# A two-helix minibinder against an ArsR/SmtB family transcription factor

A tryptophan in a loop stands out among the residues of the binding site on this ArsR/SmtB family transcription factor from Anaerolinea. The rest of the site combines hydrophobic helical surfaces, the N-terminal tail and a patch rich in arginine and histidine. The starting design was a 63-residue minibinder with two helices.

Target sequence: MELNLSSTRDIADLARFLQMIGNPLRLEILFCLLEQPCCVCELSSKLNHRQPCISQHLMRLRQAGLVNAKREGWKKYYFIPSPGVKKYLLCLQENWQGGLFNFLEHEKNA

Starting binder sequence: MSRRTRRRILRYEIVANFFYFAAGVDPDELSEVIRRNARTINRLLDIMDELDAEDDALDALDQ

A model of the two together, with the target as the first chain:
Amino acid sequence: MELNLSSTRDIADLARFLQMIGNPLRLEILFCLLEQPCCVCELSSKLNHRQPCISQHLMRLRQAGLVNAKREGWKKYYFIPSPGVKKYLLCLQENWQGGLFNFLEHEKNA
Amino acid sequence: MSRRTRRRILRYEIVANFFYFAAGVDPDELSEVIRRNARTINRLLDIMDELDAEDDALDALDQ
């Protein structure tokens, strides 16, 4: 099966989506949120990164529509609103651990 | 391994996984799907590299 990505607009939109995910810290944030909603302090502690940095990445993800925020009590919790995005991230996480793309990447890294 | 090299590897994994996910193919067929879409995959990677300036600034906040 071949994906039809001939439209310039479709390709640019896809590149922006994949670029958002293709940042190491943003991907770690998304994997945490895939498990459960989190506030900035929880993400900062779990990922060992400063809160201003985490907050800026969350803002980028929110502007792109990949995460949203809900206030519970005095804390703002972030979550992934789209079931489709969750499904893709689960697939990516499985392949990351299972080594499905391992030989494709190691050849390029050599 | 350099930061740039790690980021490129990550991005290739993400793009390849997207084609696997979107095509709904058997893993044995993935290499063929990637070969058929190599031009598009490379174009995606190039566009993603162009968007990186903002990430470099955010990475500096973590310093």
């Amino acid at each position: 099966m071949e994906l039809n990505l001939s439209s310039t607009r479709d390709i640019a939109d896809l590149a922006r989506f994949l670029q958002m995910i293709g940042n190491p810290l943003r991907l770690e944030i998304l994997f945490c949120l895939l498990e459960q909603p989190c506030c900035v302090c929880e993400l900062s502690s779990k990922l060992n990164h400063r809160q201003p940095c985490i907050s800026q990445h969350l803002m980028r993800l929110r502007q792109a529509g990949l995460v949203n925020a809900k206030r519970e009590g005095w804390k703002k919790y972030y979550f992934i609103p789209s079931p489709g995005v969750k499904k893709y991230l689960l697939c990516l996480q499985e392949n990351w651990q299972g080594g499905l793309f391992n030989f494709l990447e190691h050849e390029k890294n050599a | 391994m350099s930061r740039r090299t790690r980021r490129r590897i990550l991005r290739y994994e993400i793009v390849a996984n997207f084609f696997y996910f979107a095509a709904g193919v058997d893993p044995d067929e993935l290499s063929e799907v990637i070969r058929r879409n190599a031009r598009t995959i490379n174009r995606l990677l190039d566009i993603m590299d162009e968007l990186d300036a903002e990430d470099d600034a955010l990475d500096a906040l973590d310093q």

All structures and effects described here were computed, not measured, and each outcome rests on a predicted score for the interface. Every variant was built from the best design so far and compared with it. Mutations always refer to the binder, and the residues they contact belong to the target.

## 1. N37L and M48I

In the second helix, N37 grazed target E2 and L3, while M48 lay against A15, L18 and Q19. With leucine and isoleucine in their places, predicted affinity was much lower. L37 made no steady contact, and I48 no longer reached A15. The shorter, β-branched isoleucine may have fitted this surface less well, although either mutation could have been responsible.

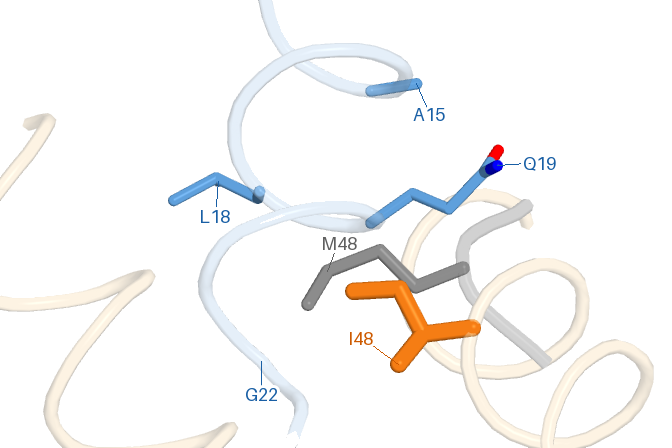
Binder mutation M48I beside target A15, L18, Q19 and G22, with the old side chain gray, the new one orange and the target's residues blue. Here and below, any dashes link polar atoms that lie close in one sampled model; some don't hold up in repeat predictions, and the text doesn't count them.

## 2. Y12W and F19N

Both mutations altered aromatic residues of the first helix: Y12 rested on target K108, and F19 on L3 and L5. The variant was far inferior by the score. W12 found no steady partner, and N19 retained only L5. A small amide is probably a poor substitute for a ring between leucines.

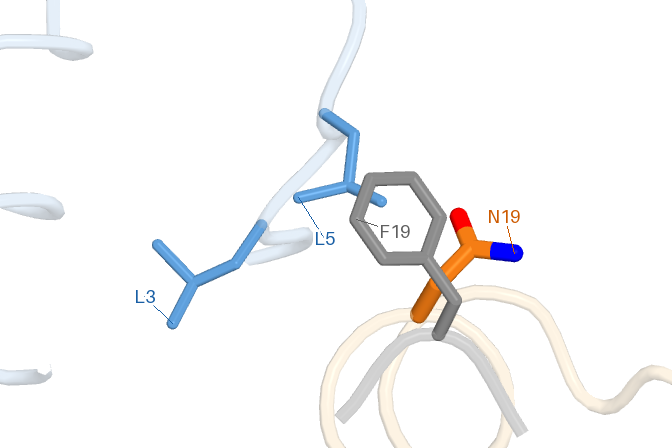
F19N near target L3 and L5.

## 3. F19M and V33P

Here the ring that covered target L3 and L5 became methionine, and V33, which brushed M1, became proline. The pair came out behind in the prediction. Neither new residue held a steady contact. Keeping position 19 hydrophobic did not preserve its packing, and proline may also have disturbed the second helix.

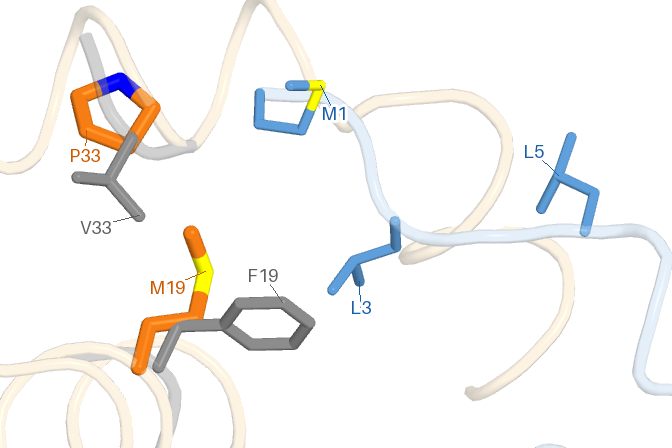
F19M and V33P with target M1, L3 and L5.

## 4. N37F and D62I

N37 lay at the edge of the target's tail. D62, near the binder's end, touched C53 and hydrogen-bonded to H49 and the backbone of R50. Replacing both was predicted to be strongly deleterious. F37 did not engage the tail, and I62 lay against C53 and Q56, its side chain unable to form hydrogen bonds. Binder E54 also lost its salt bridge to target R60, suggesting a loosened polar patch.

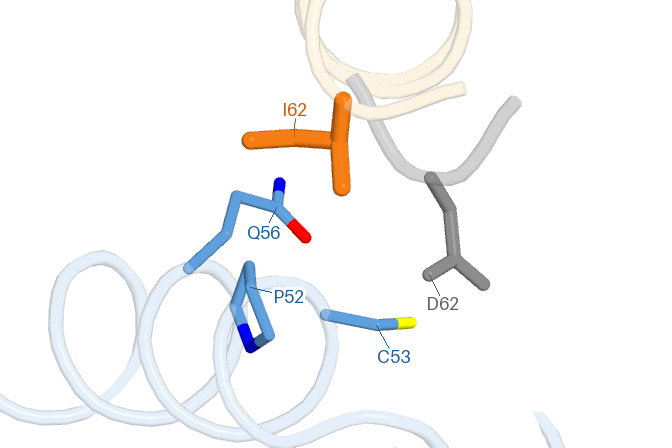
D62I near target P52, C53 and Q56, with the old binder superposed on the new pose.

## 5. A23L and L58I

A23, in the first helix, scarcely reached target M1 and L3; L58, in the second, sat against Q56, H57 and R60. The variant was superior by the score and became the best design so far. L23 packed against M1, while I58 kept the leucine's partners and added C53. Either gain in packing could explain the result, and both mutations were carried forward.

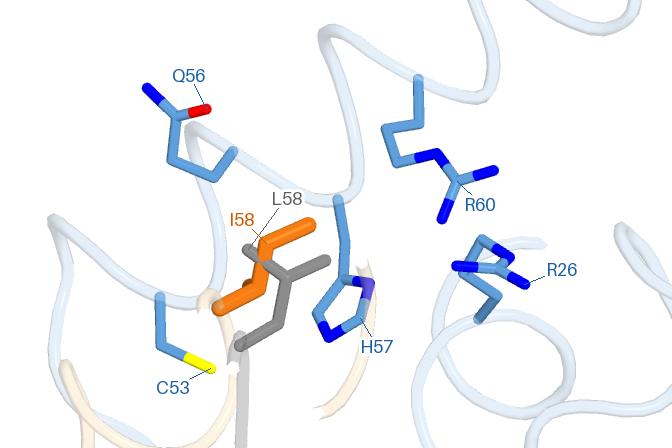
L58I among target R26, C53, Q56, H57 and R60.

## 6. N37T and D52E

In the updated design, N37 hydrogen-bonded to the backbone of target M1 and L3, and D52 to Q19. Both replacements were polar, yet predicted affinity was far lower. T37 lost hold of the tail, and the longer E52 only skimmed Q19. These hydrogen bonds apparently required a particular side-chain length and geometry.

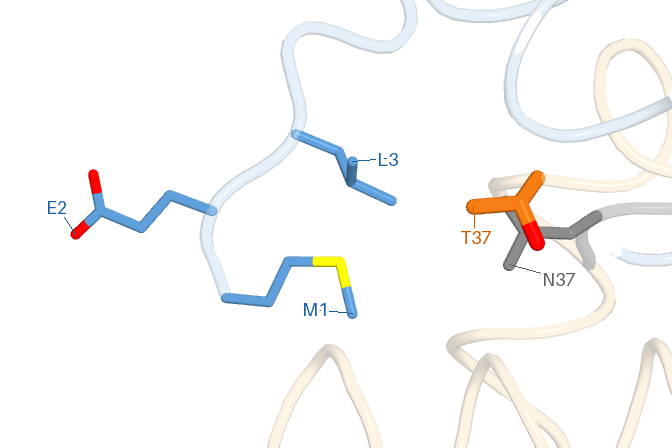
N37T beside target M1, E2 and L3.

## 7. R7L and V25P

R7 made glancing contact with target G22, and V25, in the loop between the binder's helices, rested on M1. The variant fell far behind in the prediction. It could not be placed on the target with confidence, so its contacts offered no explanation. Proline might have reshaped the connecting loop, but this remained conjecture.

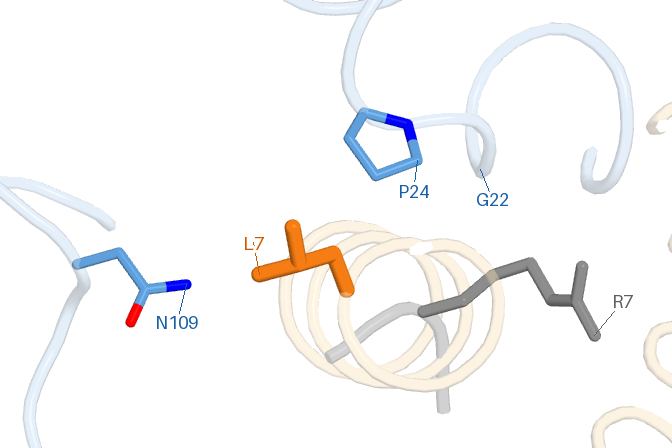
R7L near target G22, P24 and N109, with the variant superposed on the earlier design's pose.

## 8. F21Y and L44F

F21 lay against target K87, Y88 and C91, and L44 against I11, L14 and A15. Enlarging both was predicted to be highly deleterious. Y21 kept the same neighbours, whereas F44 exchanged A15 for L5. The ring may have been ill-shaped for the leucine's site, though a cost from the tyrosine hydroxyl could not be excluded.

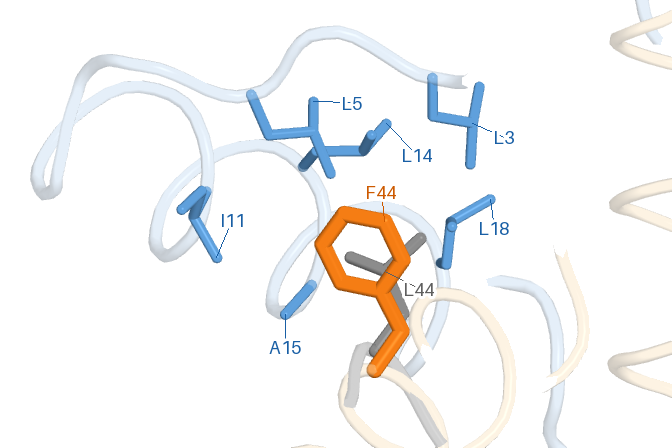
L44F among target L3, L5, I11, L14, A15 and L18.

## 9. I14V and L51M

I14 touched target I21 and L92, with a backbone hydrogen bond to Y88, while L51 lay along R16 and Q19. The pair came out ahead in the prediction, and both mutations were carried forward. V14 kept I21 and the hydrogen bond but traded L92 for L18. M51 retained the leucine's partners, and binder I47 gained target I11. Small changes of shape may have let the helices settle better, but neither mutation was tested alone.

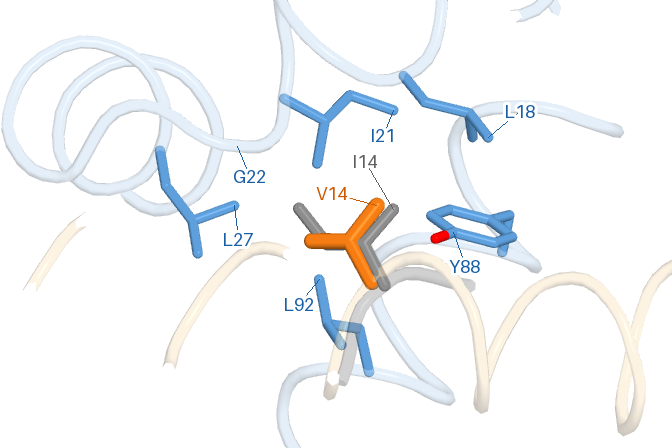
I14V among target L18, I21, G22, L27, Y88 and L92.

## 10. N17H and T40L

N17 hydrogen-bonded to the backbone of target Y88 and nestled among C91, L92 and F101; T40 touched L5. Predicted affinity was much lower for this variant. H17 added hydrogen bonds to N95 and the L92 backbone but lost F101, and L40 stayed on L5. Binder V14 lost its bond to Y88, so the bulkier imidazole may have displaced its neighbours.

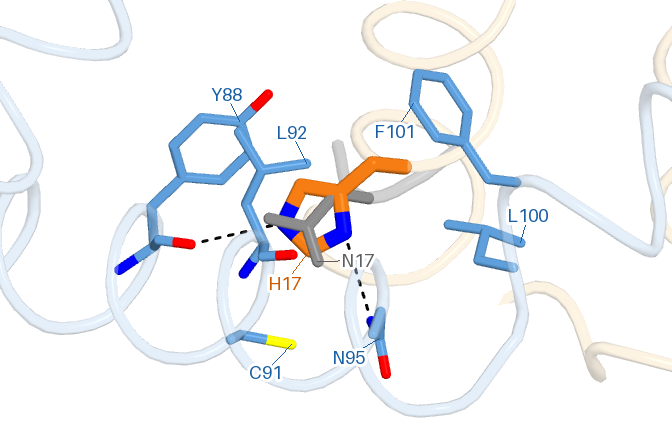
N17H among target Y88, C91, L92, N95, L100 and F101.

## 11. E13F and I47L

E13 rested on the target's loop tryptophan, W96, and I47 on I11 and A15. The variant was inferior by the score. F13 spread across L92, N95 and W96, and L47 kept the same partners. However, binder L10 lost W96, suggesting that the new ring gained its contacts at a neighbour's expense.

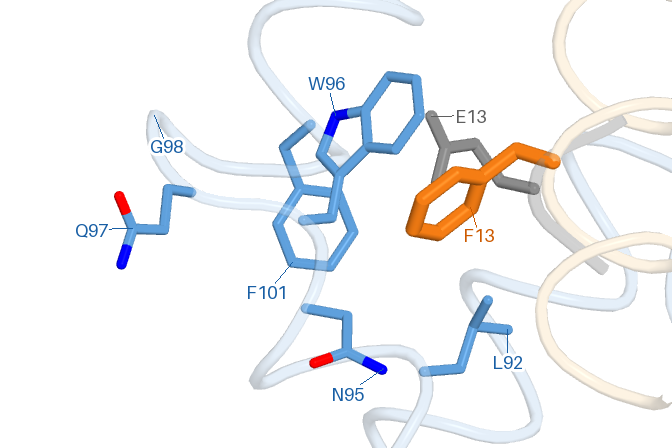
E13F with target L92, N95, W96, Q97, G98 and F101.

## 12. E13F and T40L

The same replacement of the glutamate beside target W96 was combined with leucine at T40, which touched L5. This pairing was predicted to be deleterious. F13 now reached L100 and L104 as well, and L40 added I11. Binder L10 again lost W96, consistent with competition for the tryptophan.

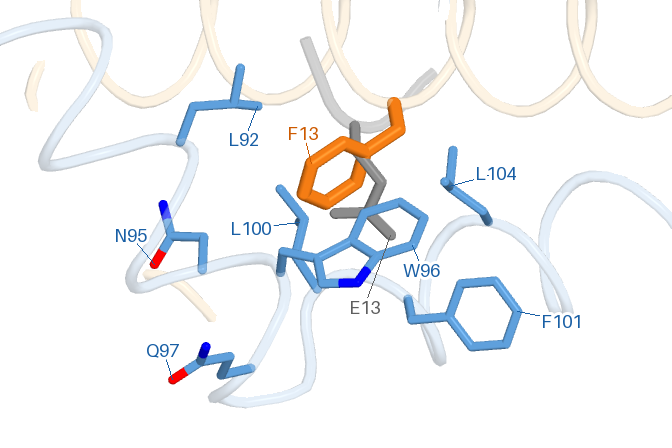
E13F with target L92, N95, W96, Q97, L100, F101 and L104.

## 13. L10T and I47L

L10 spanned target G22, N23, P24, L27 and W96, while I47 covered I11 and A15. The variant came out behind in the prediction. L47 preserved its contacts, but T10 lost N23 and L27, and binder R11 lost its hydrogen bond to the G22 backbone. Threonine was probably too short to fill the site.

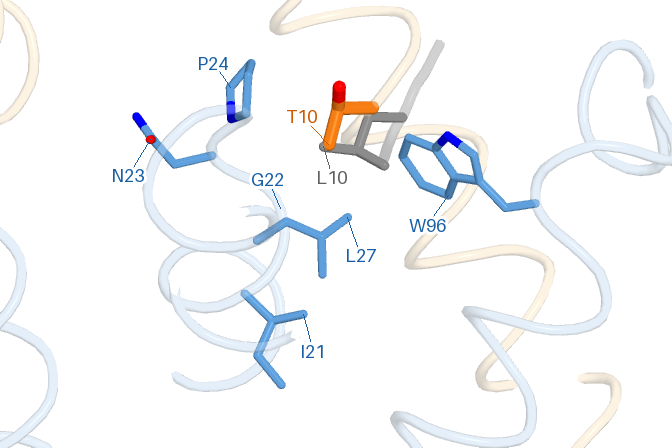
L10T among target I21, G22, N23, P24, L27 and W96.

## 14. T40L and D52N

T40 lay on target L5, and D52 hydrogen-bonded to Q19. With leucine and asparagine at these positions, predicted affinity was lower. L40 added I11, but N52 made no steady contact. As with the earlier glutamate, loss of the Q19 bond was a plausible cause, although leucine at 40 had also appeared only in variants that fell behind.

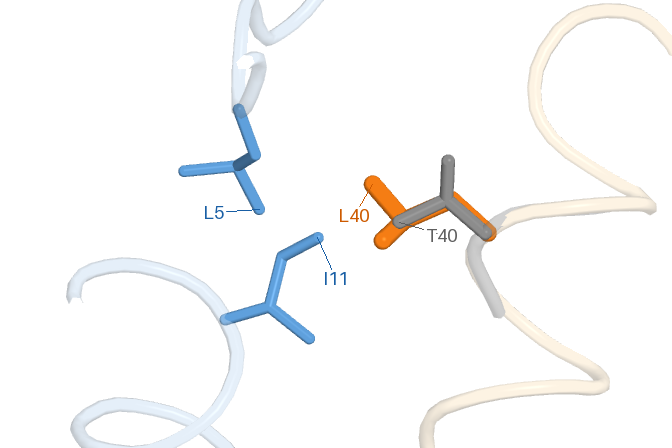
T40L beside target L5 and I11.

## 15. L10T and D59E

Threonine again replaced the leucine that reached from target G22 to W96, this time alongside a lengthening of D59, which hydrogen-bonded to H57. By the score, the result was inferior. E59 kept that bond and added another to N23, but T10 once more lost N23 and L27. The polar gain seemingly did not offset the missing packing.

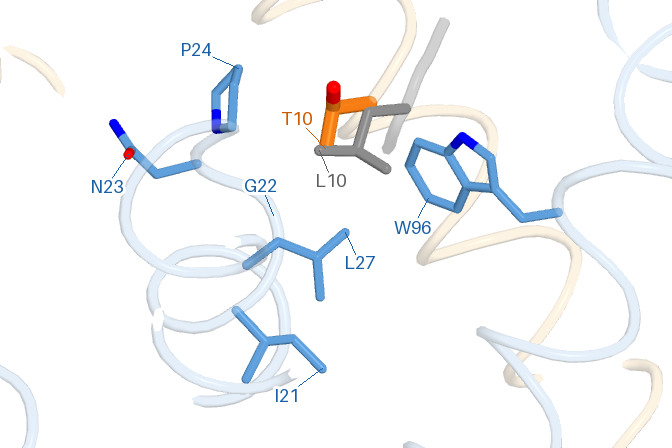
L10T with target I21, G22, N23, P24, L27 and W96.

## 16. L23F and L44I

L23 by now only brushed target M1 and L3, whereas L44 sat firmly on I11, L14 and A15. The variant came out far behind in the prediction. F23 remained peripheral, and I44 lost I11. Like phenylalanine before it, isoleucine covered only part of the leucine's footprint, suggesting that shape mattered at position 44.

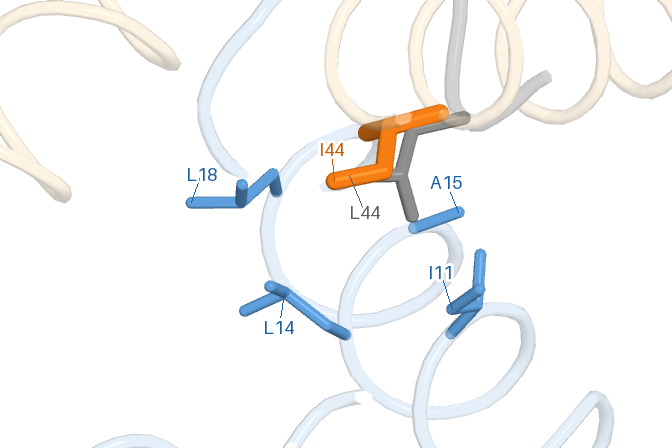
L44I near target I11, L14, A15 and L18.

## 17. D55S and I58V

D55 formed salt bridges with target R26 and R60 and hydrogen bonds with Q19 and N23. Nearby, I58 lay against C53, Q56, H57 and R60. Shortening both was predicted to be strongly deleterious. S55 only grazed R60, and V58 hardly reached Q56 and R60. The variant had given up charge pairing and packing together, which probably explained the size of the effect.

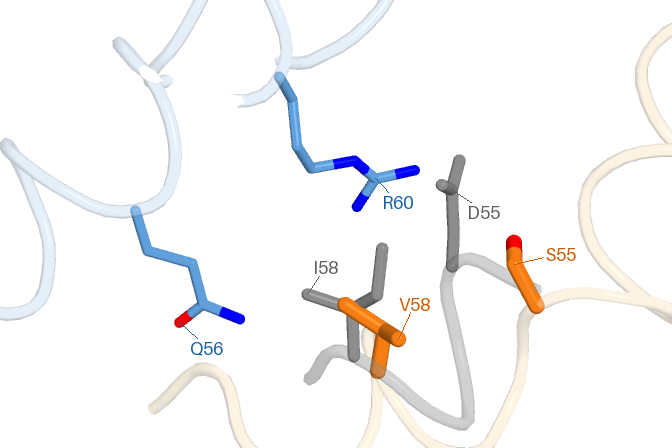
I58V and D55S near target Q56 and R60, with the old binder superposed on the new pose.

## 18. Y20E and I34V

Y20, in the first helix, rested on target C91, and I34, in the second, on F103 and H106. Predicted affinity was lower after these mutations. E20 hydrogen-bonded to N95 instead of covering C91, and V34 had no steady partner. The new bond was presumably a poor exchange for the nonpolar contact lost.

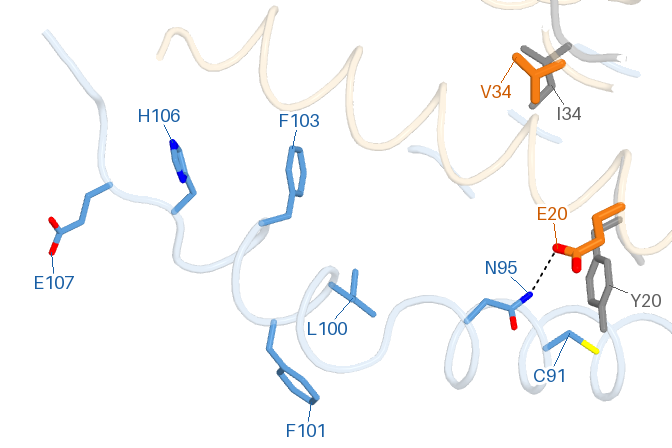
Y20E and I34V with target C91, N95, L100, F101, F103, H106 and E107.

## 19. R36W and M48F

R36 barely reached target M1, while M48 lay across A15, L18 and Q19. The doubly aromatic variant was far inferior by the score. W36 made no steady contact, and F48 kept the methionine's partners, but binder D52 lost its bond to Q19. Together with the earlier isoleucine, this hinted that position 48 benefited from a flexible, unbranched side chain.

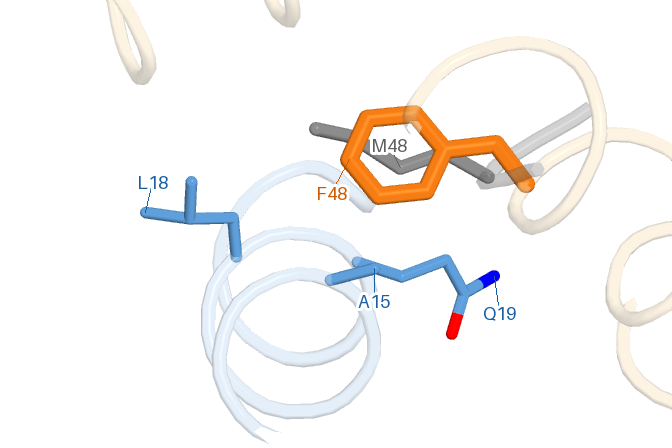
M48F beside target A15, L18 and Q19.

## The final design and the preferences of the target

The best design overall was variant 9, which carried I14V, A23L, L51M and L58I. Its interface was modelled with confidence, and it was far superior to the starting design by the score.

Final binder sequence: MSRRTRRRILRYEVVANFFYFALGVDPDELSEVIRRNARTINRLLDIMDEMDAEDDAIDALDQ

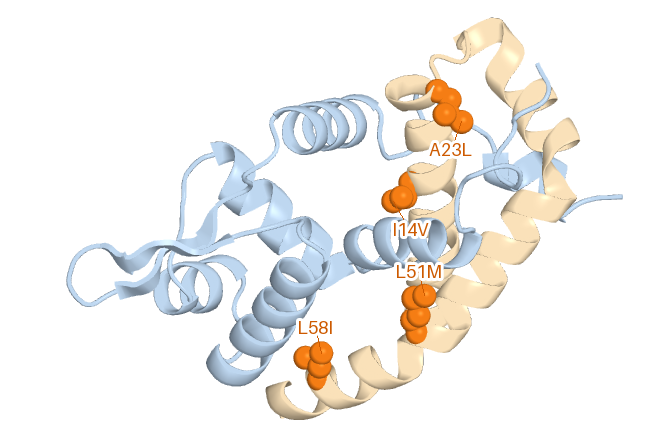
The whole final complex, with the target pale blue, the binder pale orange and the side chains that differ from the start as orange spheres.

Because mutations came in pairs, preferences at single positions remained inferences. In the binder's first helix, the predictions favored leucine at 10 against target L27 and W96, a small branched residue at 14 against L18 and I21, and asparagine at 17 beside Y88. They also favored aromatic rings at 19 on the target's tail and at 20 and 21 around C91.

In the second helix, they favored asparagine at 37 by the tail, then L44, I47, M48 and M51 along the target helix from I11 to Q19. The polar patch was best met by acidic residues: binder D52 to target Q19, D55 to R26 and R60, and D62 to H49 and R50, with I58 packed in their midst.

The predictions argued against added bulk at 13, 17, 40, 44 and 48, against shortening 10, 34 or 58, against proline at 25 or 33, and against even conservative replacement of D52. Additional contacts were often not enough: the designs that came out ahead made modest hydrophobic adjustments and left the hydrogen bonds and salt bridges in place.